# Mutating a minibinder against S23 ribosomal protein

The target was S23 ribosomal protein from the PVC group.

Target sequence: MTQGYRQLEVWKQGKQIAVQIYRITNGPPWDRDWGLRDQVRRAAVSIPSNIGEGDARGSNRDSIRFFRIALGSLAELETQLEIAQEIGYLPPDQLRQLAVDLQLLGARLGALIRSRSDT

Starting binder sequence: MKEKKKELIELAEEFLENKSLKTVEEYKAALQEMYEEFSKVTEDEALIKLFKRVLDNLQDFDDIDDVKRIASFYVSIVIDELIEELKEEQ

In silico complex, binder last:
């Protein structure tokens, strides 16, 4: 039961994004800015972590609380990636691909919240 | 080529104004048509694949507000790409 979240598309996509963030930030110029690197990695990992924890909860109200925390981490990551692009750490086309994936993930997570709200 | 990109930008801008589309099915159909036209005029295969991924994911959404948000977000990206391509052709 606590591992059922692995079948959720929103968890899978969140995990895939987190892995991609680690790959993107592994090397120059990120290896010289540990502060921003740590922040983007933490925000990225927080998304699937909170989805998984929310799905493992025993009530829809608790699940939704964690899903909204994941949405907050998603917005944080979007902001940090825009900053990274503007200071030259992230190519514009790579930001574009990530932004689409984050928008899709946010929409799926919103749909999940609405589904869990229809009790 | 150049003319078709300008025509597609105009179509995409009309889509974003969103005055005639009312249903999830209408939005999905319009976006599918735009994908087909975009694929004919751009050489950016990564963006074509991204567009296809958006379309595939969109099939999972039945809420009109979700569909509108996703479609509008991606159509804006298409417009920006076509504008950049036109600049590079000068």

All structures and binding effects described here were predicted by computation, and none was measured.

## Step 1: Phe61 to Trp

The binder's loop residue Phe61, which rested against target Ala107 and Arg108, became Trp. The variant behaved in the prediction as a severely compromised binder, so the starting design remained the reference. No reliable complex emerged, perhaps because the larger ring did not fit so close to the target helix.

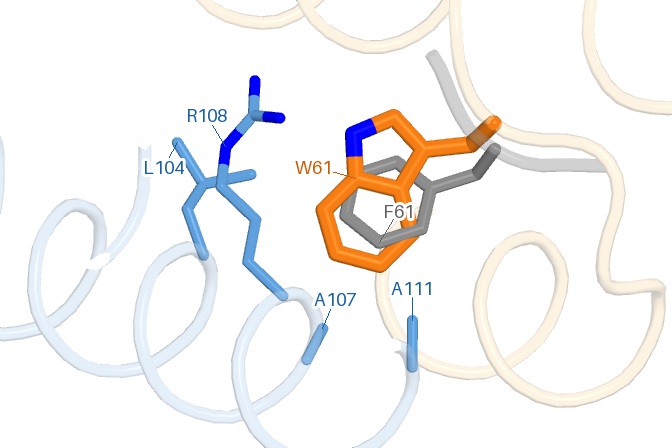
Phe61 to Trp on the reference pose, with the old side chain gray, the new one orange, and target Leu104, Ala107, Arg108 and Ala111 blue. Dashes in these pictures mark polar contacts in a single prediction; the text goes by what most predictions agree on, which may be fewer bonds.

## Step 2: Arg53 to Glu, Phe61 to Tyr, Glu81 to Ser

Binder Arg53 and Glu81 formed salt bridges with target Asp101 and Arg96, respectively, while Phe61 met Ala107 and Arg108. Together the mutations produced much weaker predicted binding. The binder could not be placed with confidence. Removing both charge pairs and setting a carboxylate opposite Asp101 could explain this, although no mutation was isolated.

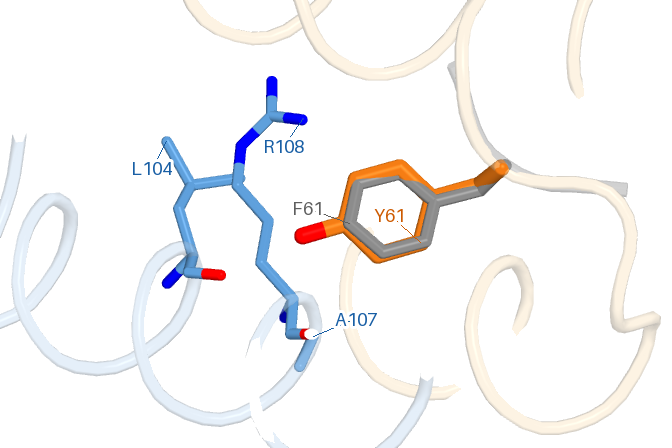
Phe61 to Tyr on the reference pose, beside target Leu104, Ala107 and Arg108.

## Step 3: Asp60 to Asn, Phe61 to Tyr, Phe73 to Met

Binder Asp60 paired with target Arg108 next to Phe61, and Phe73 in helix 4 covered target Ala99, Val100 and Gln103. Bearing these substitutions, the binder was predicted to bind far less strongly. Its position became uncertain, and the lost charge, the added hydroxyl or the missing ring could each have contributed.

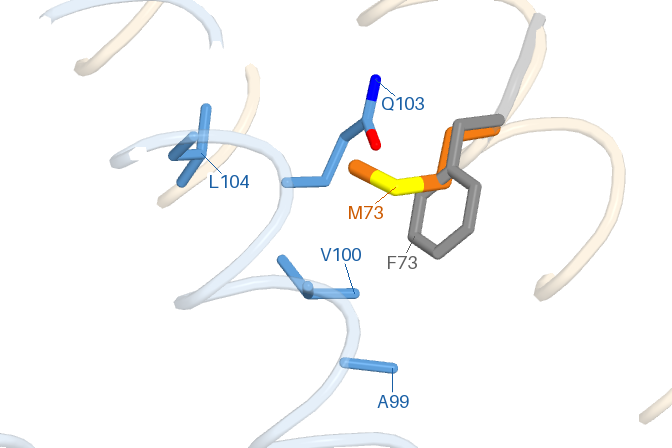
Phe73 to Met on the reference pose, with target Ala99, Val100, Gln103 and Leu104.

## Step 4: Arg53 to Tyr

Tyr replaced the helix 3 arginine that paired with target Asp101. This binder was computed to be comparable to the reference and was not kept. Tyr53 hydrogen-bonded to Asp101 and lay against target Val100 and Leu104. Elsewhere, binder Asn57 lost its hydrogen bond to target Gln13, and Glu81 its salt bridge to Arg96. The new packing may have roughly offset the polar losses.

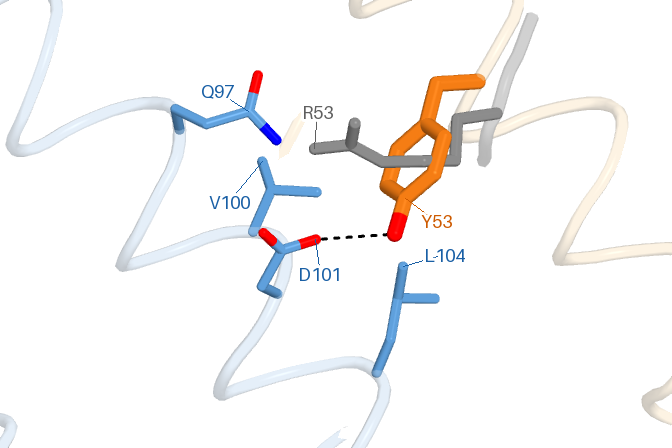
Arg53 to Tyr, with target Gln97, Val100, Asp101 and Leu104.

## Step 5: Asp66 to Glu

Binder Asp66 in helix 4, salt-bridged to target Arg114, was lengthened by a methylene. The variant lost predicted affinity. It gave no dependable binding mode despite retaining the charge, which suggested that the reach of the carboxylate mattered.

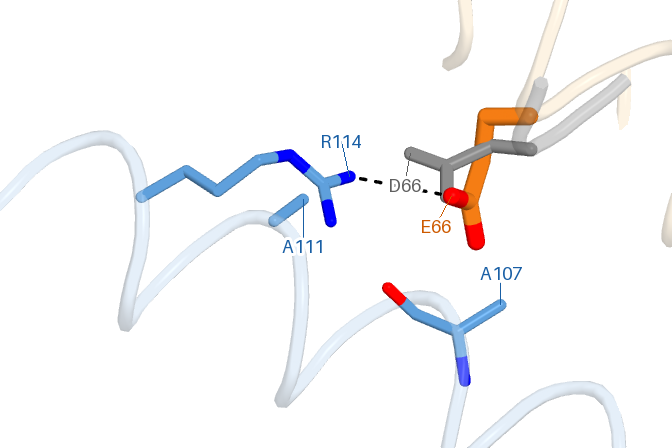
Asp66 to Glu, with target Ala107, Ala111 and Arg114.

## Step 6: Leu50 to Tyr

Binder Leu50 in helix 3 sat against target Gln97 and Val100. The Tyr variant was flagged as probably much looser than the reference in the modelling. No convincing complex formed, and I suspect the rigid ring was too large for the space between the helices.

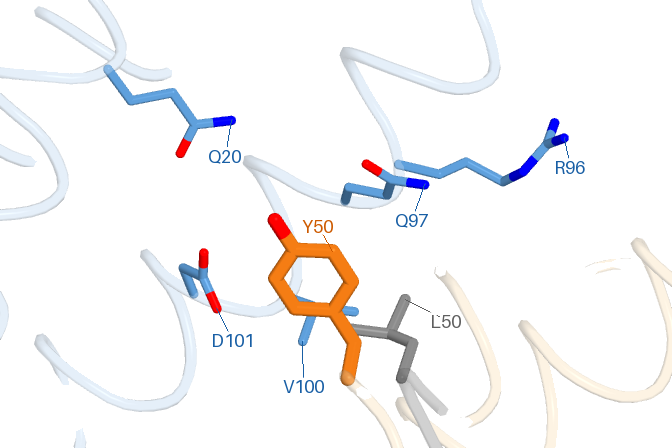
Leu50 to Tyr, with target Gln20, Arg96, Gln97, Val100 and Asp101.

## Step 7: Phe61 to Pro, Phe73 to Leu, Ile77 to Val

Binder Phe61 contacted target Ala107 and Arg108, Phe73 the patch around Val100, and Ile77 Arg96. The triple variant behaved as a far poorer binder in the calculation. Its placement was unresolved. All three side chains shrank, plausibly burying less surface, and proline may also have distorted the loop.

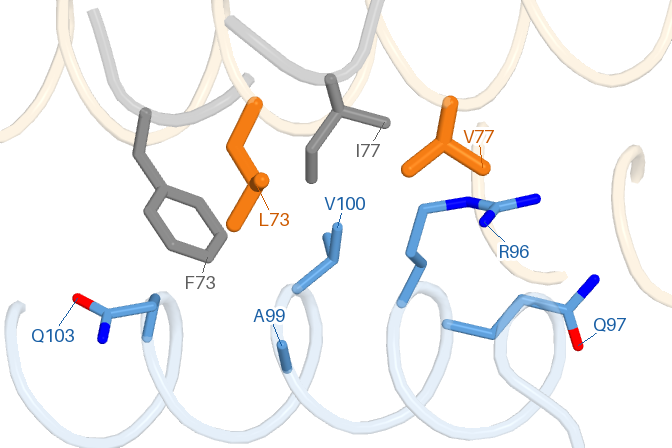
Phe73 to Leu and Ile77 to Val, with target Arg96, Gln97, Ala99, Val100 and Gln103.

## Step 8: Ala46 to Leu

Binder Ala46 in helix 3 only grazed target Gln97. The mutation left predicted binding essentially unaltered and was not carried forward. Leu46 found no lasting partner. The salt bridge from binder Asp63 to target Arg114 also disappeared, hinting that it was dispensable.

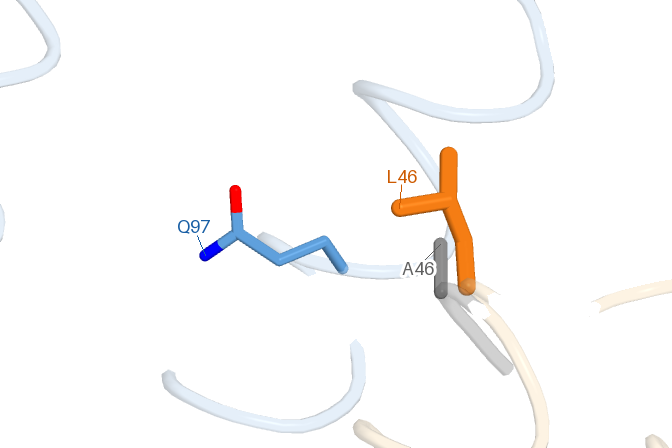
Ala46 to Leu, beside target Gln97.

## Step 9: Asp60 to Tyr

Binder Asp60 in helix 3 lay against target Arg108 and paired with its charge. With Tyr there, the binder was expected to hold the target far less strongly. No trustworthy pose was found. A bulky neutral ring presumably could not stand in for a compact carboxylate.

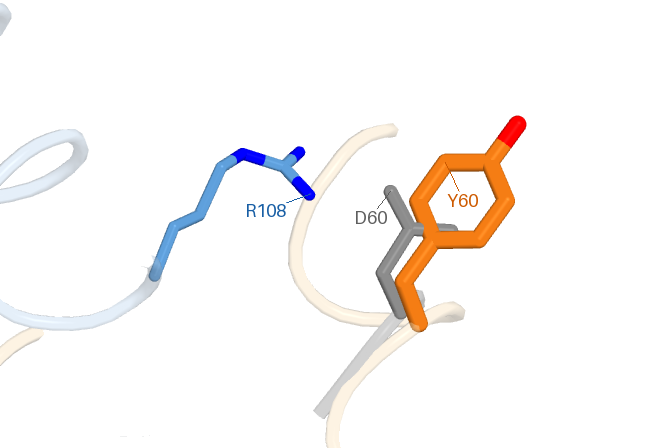
Asp60 to Tyr on the reference pose, beside target Arg108.

## Step 10: Glu36 to Asp

Binder Glu36 in helix 2 made no persistent contact with the target. The Asp variant was a comparable binder in the prediction, and the reference stood. Asp36 did not engage the target either, consistent with a conservative change outside the interface.

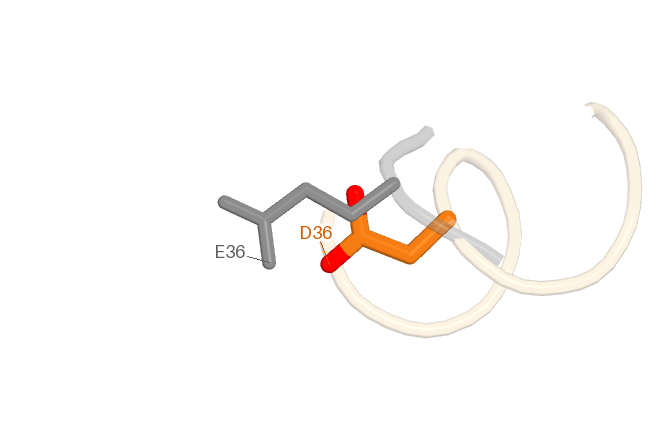
Glu36 to Asp, with no target residue near enough to draw.

## Step 11: Arg69 to Gly

Binder Arg69 in helix 4, which just brushed target Gln103, lost its side chain. The variant gained predicted affinity and became the reference. Gly69 remained marginally in touch with Gln103, and binder Asp63 lost its bridge to target Arg114, so the contacts did not explain the gain. Removing a positive charge near an arginine-rich target helix may have helped.

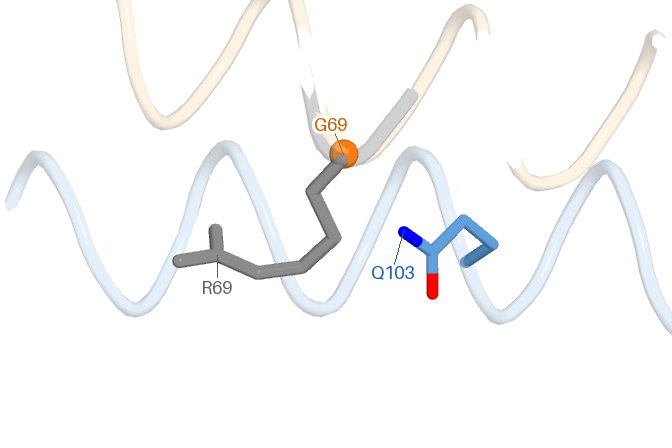
Arg69 to Gly, beside target Gln103.

## Step 12: Ser72 to Val, Phe73 to Leu, Ile83 to Lys

Of these helix 4 residues, only Phe73 steadily engaged the target, at Ala99, Val100 and Gln103. The prediction flagged the variant as probably looser than the Gly69 reference. Leu73 kept Val100 and Gln103 but missed Ala99. Binder Asp66 replaced Ile70 against target Ala107, and binder Tyr74 left Val100. A smaller residue at 73 may have shifted the packing, though its share could not be separated.

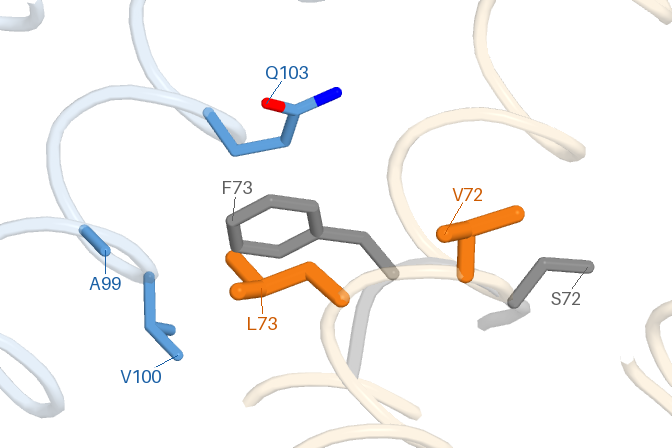
Phe73 to Leu and Ser72 to Val, with target Ala99, Val100 and Gln103.

## Step 13: Arg53 to Tyr

Binder Arg53, the partner of target Asp101, again became Tyr, now alongside Gly69. This binder was computed to be much weaker than the reference. It had no well-defined pose, so contacts could not explain the contrast with step 4. Tolerance of this mutation apparently depended on the surrounding sequence.

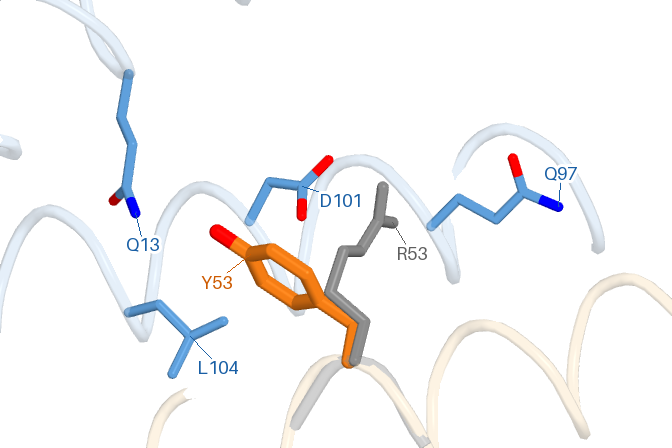
Arg53 to Tyr on the reference pose, with target Gln13, Gln97, Asp101 and Leu104.

## Step 14: Tyr74 to Ile

Binder Tyr74 in helix 4 leaned on target Val100. The Ile variant gained a great deal of predicted affinity and became the reference, retaining Gly69. Ile74 scarcely reached Val100, so added contact was not the explanation. A smaller, nonpolar side chain may have let the binder's own helices settle more comfortably.

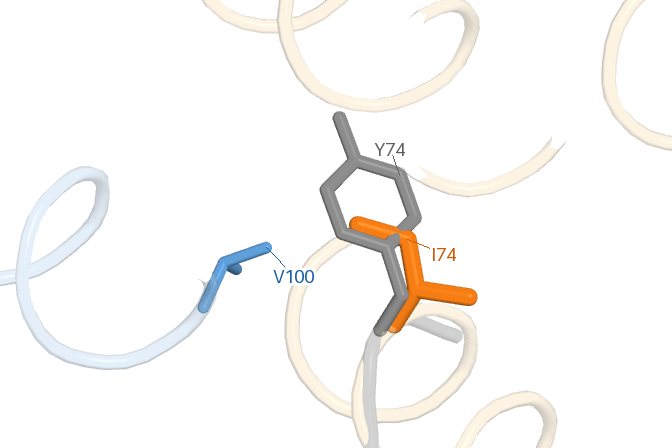
Tyr74 to Ile, beside target Val100.

## Step 15: Asn57 to Gln, Phe73 to Leu, Ile74 to Tyr

Binder Asn57 in helix 3 hydrogen-bonded to target Gln13 and Arg108 and touched Leu104. Phe73 covered the patch around target Val100, which Ile74 skimmed. The variant behaved as a badly compromised binder in the modelling.

Gln57 preserved the asparagine's contacts, but Leu73 missed target Ala99 and Tyr74 had no stable partner. Binder Leu50 and Ile70 also came away from target Arg96 and Ala107, respectively. Reversing step 14 probably contributed, though the other mutations may have too.

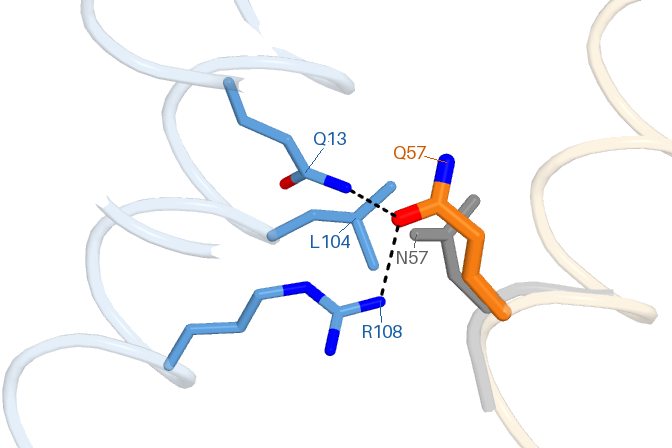
Asn57 to Gln, with target Gln13, Leu104 and Arg108.

## Step 16: Lys2 to Ser, Ser72 to Val, Ile77 to Leu

Binder Lys2 in helix 1 and Ser72 in helix 4 had no sustained target contact, while Ile77 lay against target Arg96. The mutations produced tighter predicted binding, and all three entered the reference. Leu77 still met Arg96, and Ser2 and Val72 stayed uninvolved, leaving the gain unexplained by contacts. Leucine's greater helix propensity was one possibility, but no single mutation could be credited.

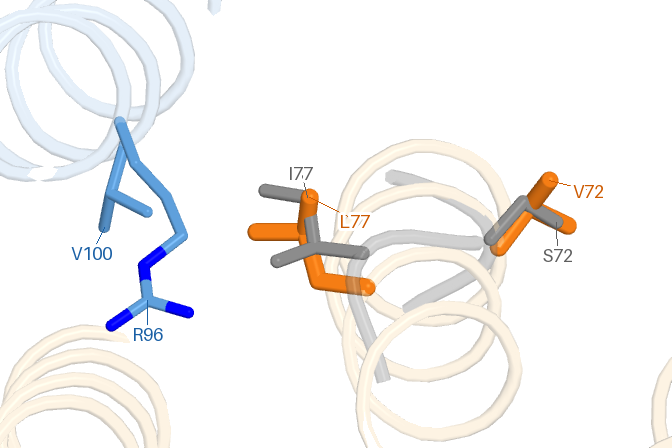
Ile77 to Leu and Ser72 to Val, with target Arg96 and Val100.

## Step 17: Phe61 to His, Phe73 to Glu, Glu81 to Ala

Binder Phe61 and Phe73 covered the patches around target Ala107 and Val100, and Glu81 paired with Arg96. Bearing these mutations, the binder was predicted to bind far less strongly. No credible arrangement emerged, plausibly because polar groups now faced nonpolar surfaces and a salt bridge was gone.

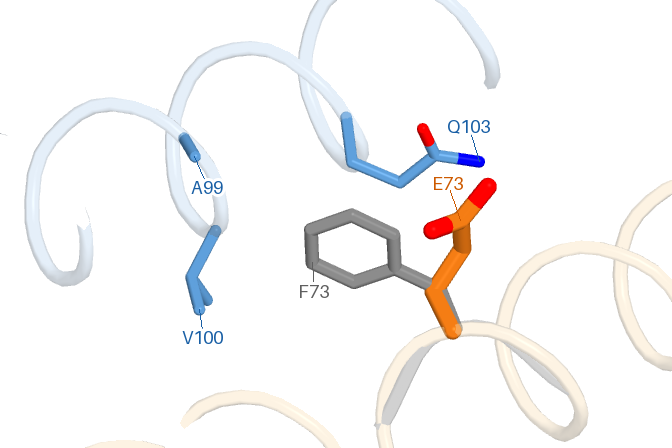
Phe73 to Glu on the reference pose, with target Ala99, Val100 and Gln103.

## Step 18: Leu50 to Val, Asn57 to Tyr, Asp66 to Glu

Binder Leu50 touched target Arg96, Gln97 and Val100, Asn57 linked Gln13 and Arg108, and Asp66 paired with Arg114. This binder was modelled as much weaker than the reference. It could not be reliably positioned. Glu66 had already been unfavorable alone, and reduced packing at 50 or crowding at 57 may have added to the cost.

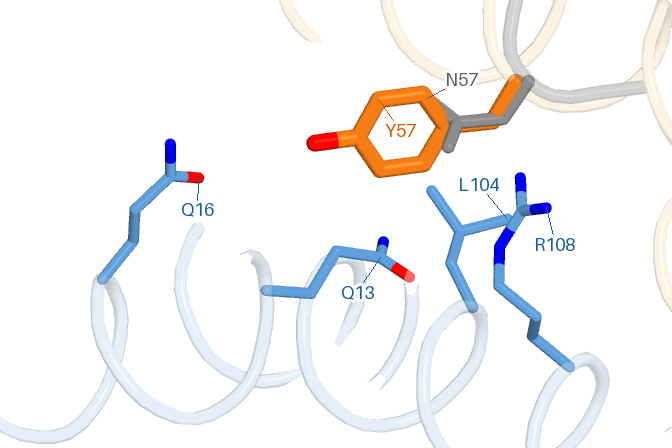
Asn57 to Tyr, with target Gln13, Gln16, Leu104 and Arg108.

## The final design and what the target wants

The best design came from step 16 and carried Lys2 to Ser, Arg69 to Gly, Ser72 to Val, Tyr74 to Ile and Ile77 to Leu. It was predicted to bind far better than the start, with a confidently modelled interface.

Final sequence: MSEKKKELIELAEEFLENKSLKTVEEYKAALQEMYEEFSKVTEDEALIKLFKRVLDNLQDFDDIDDVKGIAVFIVSLVIDELIEELKEEQ

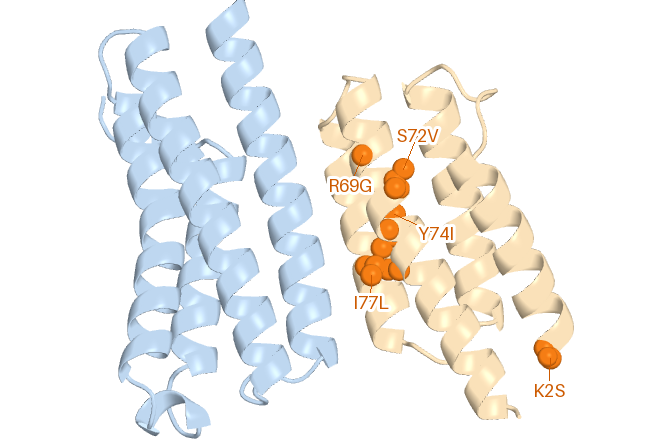
The final complex, with the target pale blue, the binder pale orange and the side chains that differ from the start as orange spheres.

The predictions favored a nonpolar strip along the target helix: binder Leu47 and Leu77 at Arg96, Leu50 and Phe73 around Val100, Ile70 at Leu104 and Ala107, and Phe61 at Ala107 and Arg108. Complementary charges flanked it, with binder Asp44 and Glu81 meeting target Arg96, Arg53 meeting Asp101, Asp60 meeting Arg108 and Asp66 meeting Arg114. The amide of binder Asn57 tied target Gln13 to Arg108. Positions 44, 47 and 70 were never varied, so their roles rested on modelled contacts alone.

The predictions disfavored bulkier aromatics at binder positions 50, 60 and 61 and a longer acid at 66, and tolerated Tyr53 in only one background. Every variant replacing Phe61 or Phe73 fared worse, although Phe73 was never changed alone. They favored preserving these contacts and trimming the side chains at their edge, with Gly at 69 and Ile at 74.